Substitutions in an antibody Fv against a bacterial XRE family transcriptional regulator

The target was this XRE family regulator sequence: MSKPNPIPIRLKEARKRANMTQKELGIRIGMDQSSASSRMNHYEKDRHTPDVQTLQRMADELGVPLNYFFCENTESAELACLISRLSTEEKQKLIEQLNK

The starting antibody had these heavy and light variable domains: VH: EVQLVQSGAEVKKPGESLKISCKGSGYGFTPIGMGWVRQMPGKGLEWMGIIYFGSSITRYSPSFQGQVTISADKSITTAYLQWSSLKASDTAMYYCARLNFGLVALEMHWGQGTLVTVSS VL: DIVMTQTPLSSPVTLGQPASISCRSSQSLLNRDGDNKLYWLQQRPGQPPRLLIYEASNRLSGVPDRFSGSGAGTDFTLKISRVEAEDVGVYYCMQMLGYHITFGGGTKVEIK

In silico complex, binder last:
Amino acid sequence: MSKPNPIPIRLKEARKRANMTQKELGIRIGMDQSSASSRMNHYEKDRHTPDVQTLQRMADELGVPLNYFFCENTESAELACLISRLSTEEKQKLIEQLNK
Amino acid sequence: EVQLVQSGAEVKKPGESLKISCKGSGYGFTPIGMGWVRQMPGKGLEWMGIIYFGSSITRYSPSFQGQVTISADKSITTAYLQWSSLKASDTAMYYCARLNFGLVALEMHWGQGTLVTVSS
Amino acid sequence: DIVMTQTPLSSPVTLGQPASISCRSSQSLLNRDGDNKLYWLQQRPGQPPRLLIYEASNRLSGVPDRFSGSGAGTDFTLKISRVEAEDVGVYYCMQMLGYHITFGGGTKVEIK
């Protein structure tokens, strides 16, 4: 049994957290005002899957790292966001600690 | 830790131009946007508008549309608030504010404020 | 514009006594997802504002539990159960239903 696609859930979660409508997010990533709402709704309803370039534009506007959209649960999503805020040096120290 | 550092206090005369800045530091990702808030002496808070760094879209409060220019330089994580011709009524404290929506709560970070005094 | 009306303008209180601040909006702040887009800020003397309560009733981490928010739709309340000296300042409600943010006029809390 395949796992559900996490992208729609993560997208809605981050969009709501950012206080954006589907239309506003669509406009901010370059969609026409006339189609932004319907196109974004199709992503949140899992009718279409955005390509990686579109996901990156959404990540930038929503303030989440790209890998957030692929997190299957809330804990992993939170970790992705927290790790993305670390400096290169802090990430390296964390990698060293986890490999012990 | 996120820090917003604003440019220093300004004393100007009516008719002069002014550009004040707000520089963000201390974070590992590009901020979503930077807003500006006016507080006239002894008065409350007024939202002026916001610029979003990713899209460069600006959104102004209606009472400030056409009165100021909000802009940004993404390469140095800095937002600007600019007047082409100051009025005495522009005398106020100006705050920048970063709105960042964390996974559990809204995060707001505020600059220290820039006092602008416009008098003849 | 969504007009935000705060009462009272000034709330002098005795240390250890409660304070209650009301905020009324000109239209409902309930969004399509069922969230009330109402926020409470504190501005201590000489300082920038800070966020205390998000979405009407949720305290941010590090905000003392003597602060509580309640209400829905157009009517909201911030309560301080036992006012301490550090609570002196001006409190603002703020709406973020859309992209045009507006603030209430502020309520000054002071020790009498």

Every structure and binding effect here was computed rather than measured, and may be mistaken. Numbering runs sequentially along each chain, and antibody residues are labelled heavy or light.

The site was largely helical and rich in charged side chains. Heavy Phe101 and Leu103, in CDR-H3, lay against target Arg17, while CDR-H2 met target Glu24, Arg28 and Glu61. CDR-H1 reached target Leu62, Gly63 and Arg85, and the light chain touched the target between Lys16 and Glu24. Each round started from the best design so far, the parent sequence.

1. The first round changed light isoleucine 101, which had no lasting contact with the target, to tryptophan. The variant ranked higher and became the parent sequence. The tryptophan made no stable contact either, so its effect was probably indirect. Heavy Phe101 gained target Ala14 and Gly63 while leaving Ala18, and heavy Ser55 added a hydrogen bond to target Glu61, although heavy Glu107 lost its salt bridge to target Arg85.

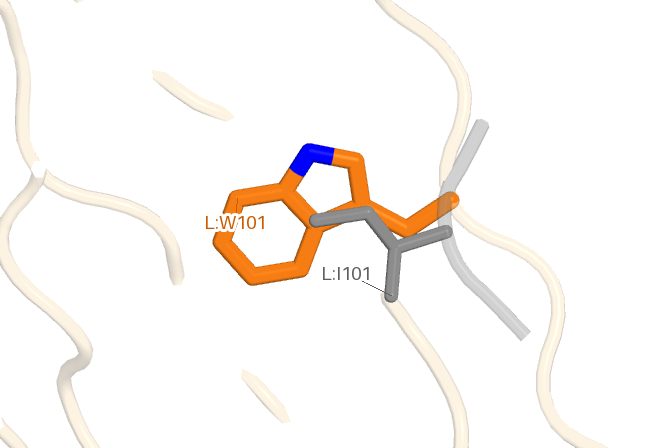
Light isoleucine 101 to tryptophan, old side chain gray and new orange, with no target residue (blue in other close-ups) near enough to draw. Only one of the repeated predictions is pictured each time, with dashes for its possible hydrogen bonds; the description keeps to bonds found in a majority of the models.

2. Next, heavy threonine 30 and heavy serine 55 both went to tyrosine. The threonine had grazed target Asp60 and Gly63; the serine had rested against target Arg28 and hydrogen-bonded to Glu61. The predicted loss was large, and the antibody could not be placed reliably. A bulky ring may not fit the serine's polar niche, though either substitution could have been responsible.

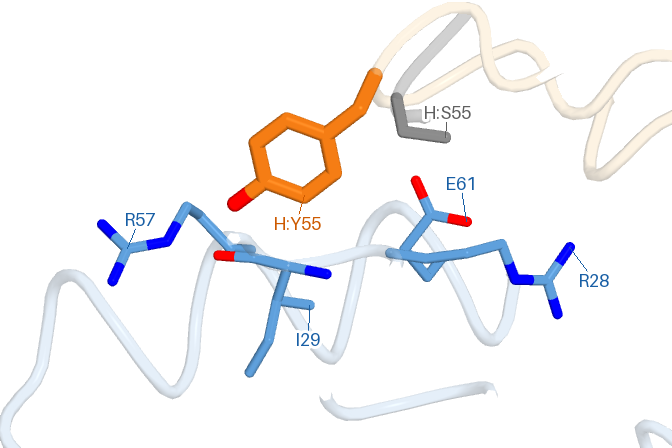
Heavy serine 55 to tyrosine, overlaid on the parent pose, with target Arg28 and Glu61.

3. Heavy tyrosine 52 to lysine replaced a ring that lay against target Arg28. This ranked far lower, with no dependable model of the complex. Aromatic rings pair well with arginine, whereas lysine probably brought like charges together.

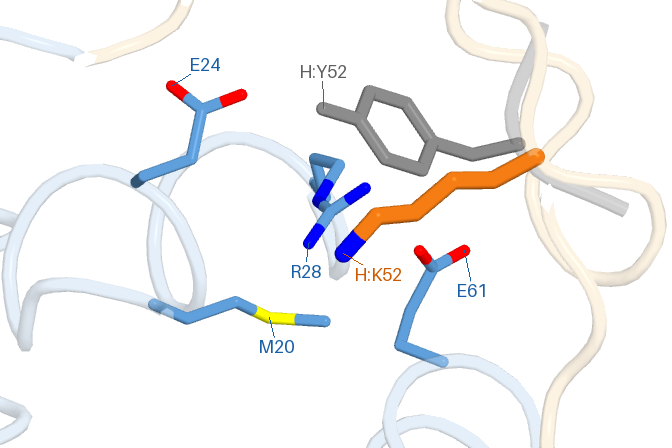
Heavy tyrosine 52 to lysine, overlaid on the parent pose, with target Glu24, Arg28 and Glu61.

4. Heavy glycine 102, which only brushed target Arg17, was changed to proline. The modelled interface deteriorated. The proline's backbone hydrogen-bonded to that arginine and other contacts appeared, but heavy Phe101 lost target Gly63 and Cys81, and heavy Leu103 lost target Leu82. Stiffening the loop may have unseated its hydrophobic side chains.

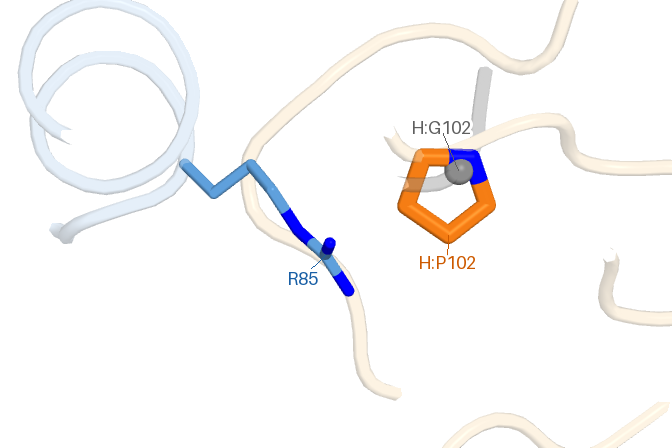
Heavy glycine 102 to proline, with target Arg85.

5. The same position beside target Arg17 took another substitution, heavy glycine 102 to glutamate. It came out behind in the prediction. The glutamate merely skimmed target Arg85, heavy Leu106 lost its backbone hydrogen bond to target Arg17, and heavy Phe101 again left target Gly63. Both replacements suggested that this loop relied on glycine's small size or backbone freedom.

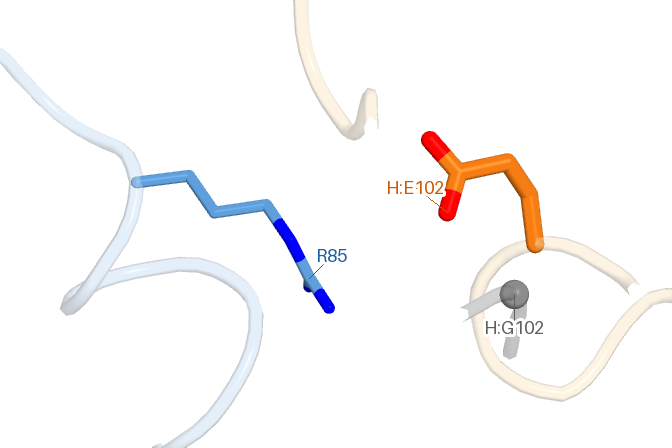
Heavy glycine 102 to glutamate, with target Arg85.

6. This round paired heavy tyrosine 27 to serine with heavy serine 55 to leucine. The tyrosine had leaned on target Arg85, and the original serine had engaged target Arg28 and Glu61. The predicted effect was strongly negative, and no convincing bound arrangement emerged. Leucine lacks serine's hydrogen-bonding hydroxyl, but removing the aromatic ring may also have mattered.

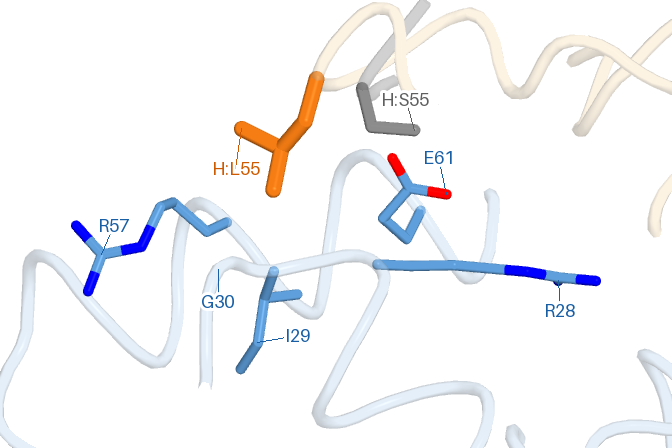
Heavy serine 55 to leucine, with target Arg28, Arg57 and Glu61.

7. Heavy phenylalanine 101 to tryptophan came with heavy leucine 103 to aspartate. The phenylalanine had sat among target Ala14, Arg17, Gly63, Val64, Tyr68 and Cys81; the leucine had covered target Glu78 and Leu82, its backbone bonded to Arg17. The pair came out far behind in the prediction, leaving the antibody's position uncertain. Tryptophan may have crowded the pocket, or aspartate may have been repelled by target Glu78.

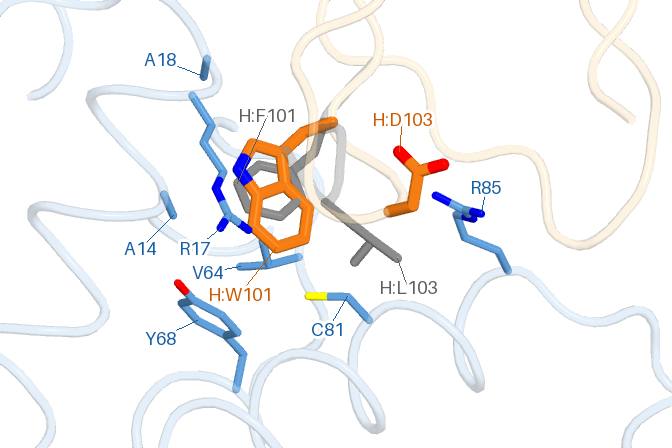
Heavy phenylalanine 101 to tryptophan and leucine 103 to aspartate, with target Arg17, Val64, Tyr68 and Cys81.

8. Heavy glycine 54 to histidine added a side chain where there had been only glancing contact with target Asp60 and Glu61. A large predicted loss followed, without a trustworthy placement. The CDR-H2 turn probably lacked room for the ring or needed a conformation that favors glycine.

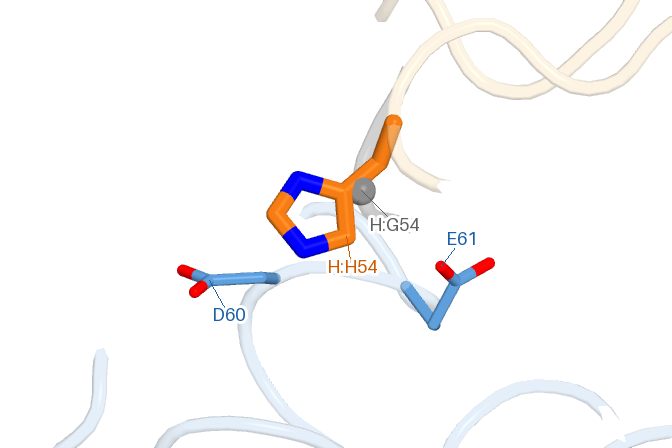
Heavy glycine 54 to histidine, with target Asp60 and Glu61.

9. Heavy alanine 105 to proline was combined with light tyrosine 99 to threonine. The old residues had just reached target Arg17 and Glu24, respectively. The variant ranked lower. Threonine settled against that glutamate, but proline held no contact, and packing on target Ala18, Gly63 and Arg85 was lost elsewhere. Proline may have distorted CDR-H3, though its effect was not isolated.

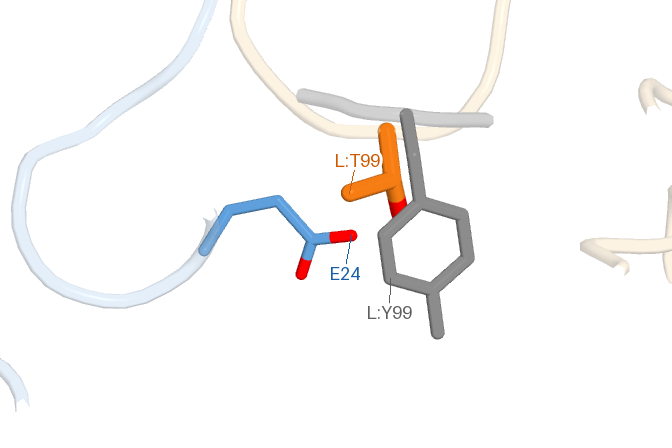
Light tyrosine 99 to threonine, with target Glu24.

10. Heavy leucine 106 to glutamine accompanied light tyrosine 99 to arginine. The leucine had touched target Ala18 and shared a backbone hydrogen bond with Arg17; the tyrosine had grazed target Glu24. The predicted effect was negative. Glutamine kept only a faint touch on target Arg17, the new arginine found no partner, and heavy Phe101 slipped off target Gly63. Losing the leucine's grip was a plausible, unproven cause.

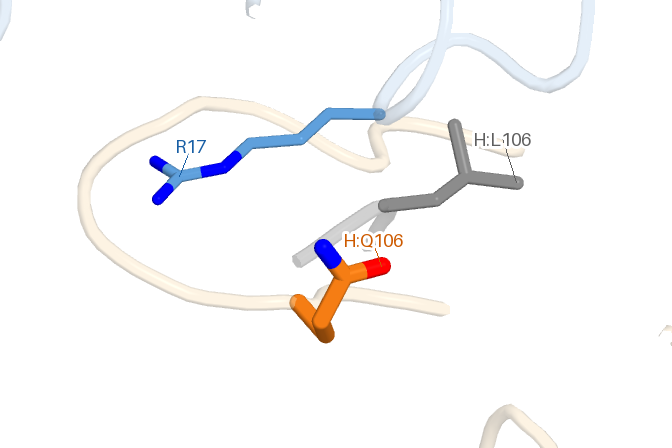
Heavy leucine 106 to glutamine, with the parent overlaid on the new pose beside target Arg17.

11. Heavy isoleucine 32, nestled against target Ala18 and Leu62, was changed to tryptophan. The modelled interface deteriorated sharply, and no reliable complex remained to inspect. The indole was probably too large for this hydrophobic recess.

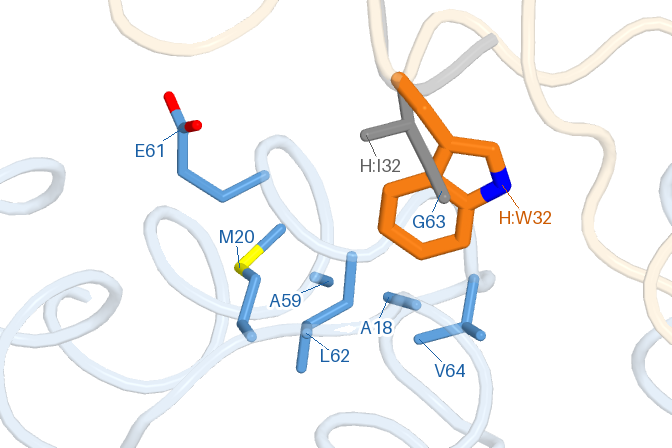
Heavy isoleucine 32 to tryptophan, overlaid on the parent pose, with target Ala18, Leu62 and Gly63.

12. Heavy alanine 105 to tyrosine enlarged a residue in marginal contact with target Arg17. The result was a predicted loss. The tyrosine found no stable contact, heavy Tyr27 and Gly28 let go of target Arg85, and heavy Phe101 left target Gly63. Together with the earlier proline, this hinted that a small, simple residue suited the loop here.

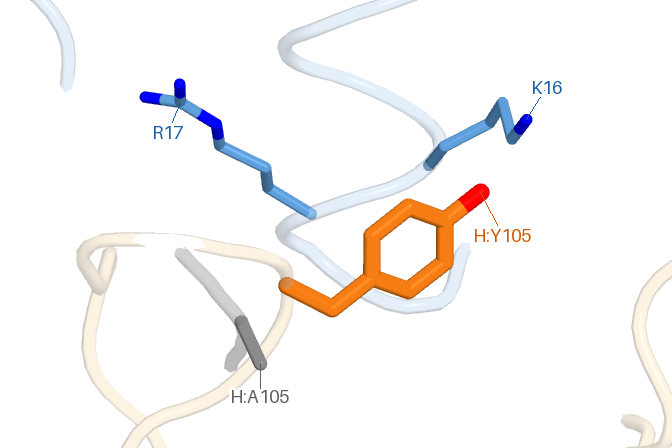
Heavy alanine 105 to tyrosine, with target Lys16 and Arg17.

13. Light asparagine 36 to glutamine came with light tyrosine 99 to serine. The asparagine had no regular target partner, and the tyrosine had brushed target Glu24. The pair came out ahead in the prediction and was carried forward. Neither new residue held the target. Heavy Tyr52 gained a hydrogen bond to target Arg28, but it had also done so in round 4, so the contacts left the gain unexplained.

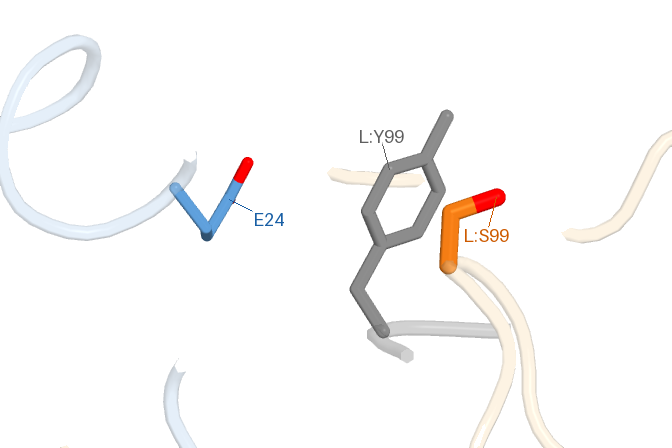
Light tyrosine 99 to serine, with target Glu24.

14. Heavy valine 104 to aspartate was joined by heavy methionine 108 to phenylalanine. The valine had skimmed target Arg17, while the methionine had no persistent contact. The predicted effect was positive, and both entered the parent sequence. Aspartate likewise only skimmed the arginine, and phenylalanine stayed unengaged. Charge attraction or better loop support might have contributed.

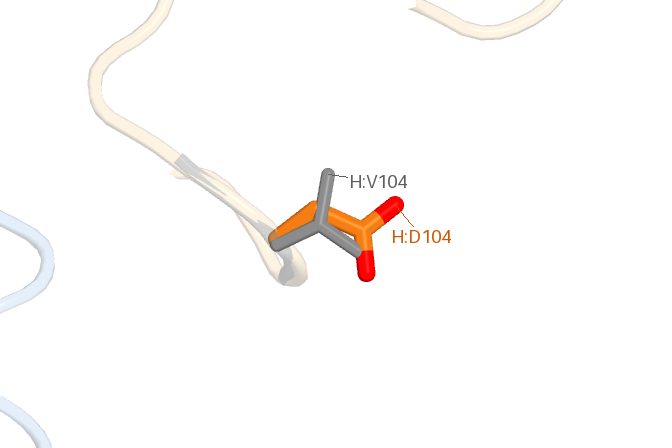
Heavy valine 104 to aspartate, with no target residue near enough to draw.

15. Heavy asparagine 100 and light arginine 32 both went to glutamate. The asparagine had made no consistent contact, and the arginine had grazed target Ser37. The modelled interface improved, and both substitutions were kept. Heavy Glu100 had no steady partner, and light Glu32 just reached target Thr21. Added negative charge may have suited the target's basic stretch from Arg15 to Arg17, though neither substitution was tested alone.

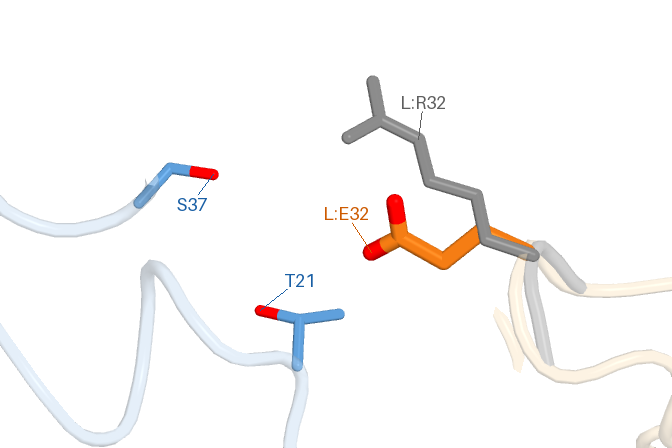
Light arginine 32 to glutamate, with target Thr21 and Ser37.

The best design combined the substitutions of rounds 1, 13, 14 and 15. It ranked far higher than the start, with a confidently predicted interface.

Its sequence was: VH: EVQLVQSGAEVKKPGESLKISCKGSGYGFTPIGMGWVRQMPGKGLEWMGIIYFGSSITRYSPSFQGQVTISADKSITTAYLQWSSLKASDTAMYYCARLEFGLDALEFHWGQGTLVTVSS VL: DIVMTQTPLSSPVTLGQPASISCRSSQSLLNEDGDQKLYWLQQRPGQPPRLLIYEASNRLSGVPDRFSGSGAGTDFTLKISRVEAEDVGVYYCMQMLGSHWTFGGGTKVEIK

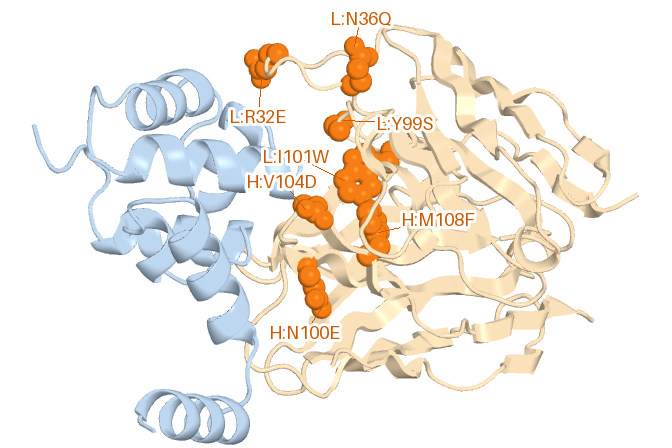
The final complex, with the target pale blue, the antibody pale orange and the substituted side chains as orange spheres.

So what did this target want? The predictions favored a hydrophobic core of unchanged size: heavy Phe101 in the pocket by target Val64 and Tyr68, heavy Ile32 and Leu106 on target Ala18, and heavy Leu103 on target Leu82. Beside it, they favored aromatic heavy Tyr52 on target Arg28 and small, polar heavy Ser55 on target Glu61. Salt bridges completed the final model, joining heavy Arg59 and Glu107 to target Glu24 and Arg85, and light Asp33 and Asp35 to target Arg15 and Lys16.

The predictions argued against bulkier core residues, lysine facing target Arg28, and replacing heavy Gly54, Gly102 or Ala105. Every predicted gain came from positions with little or no direct contact, which favored preserving the anchors and adjusting their surroundings, possibly toward more negative charge.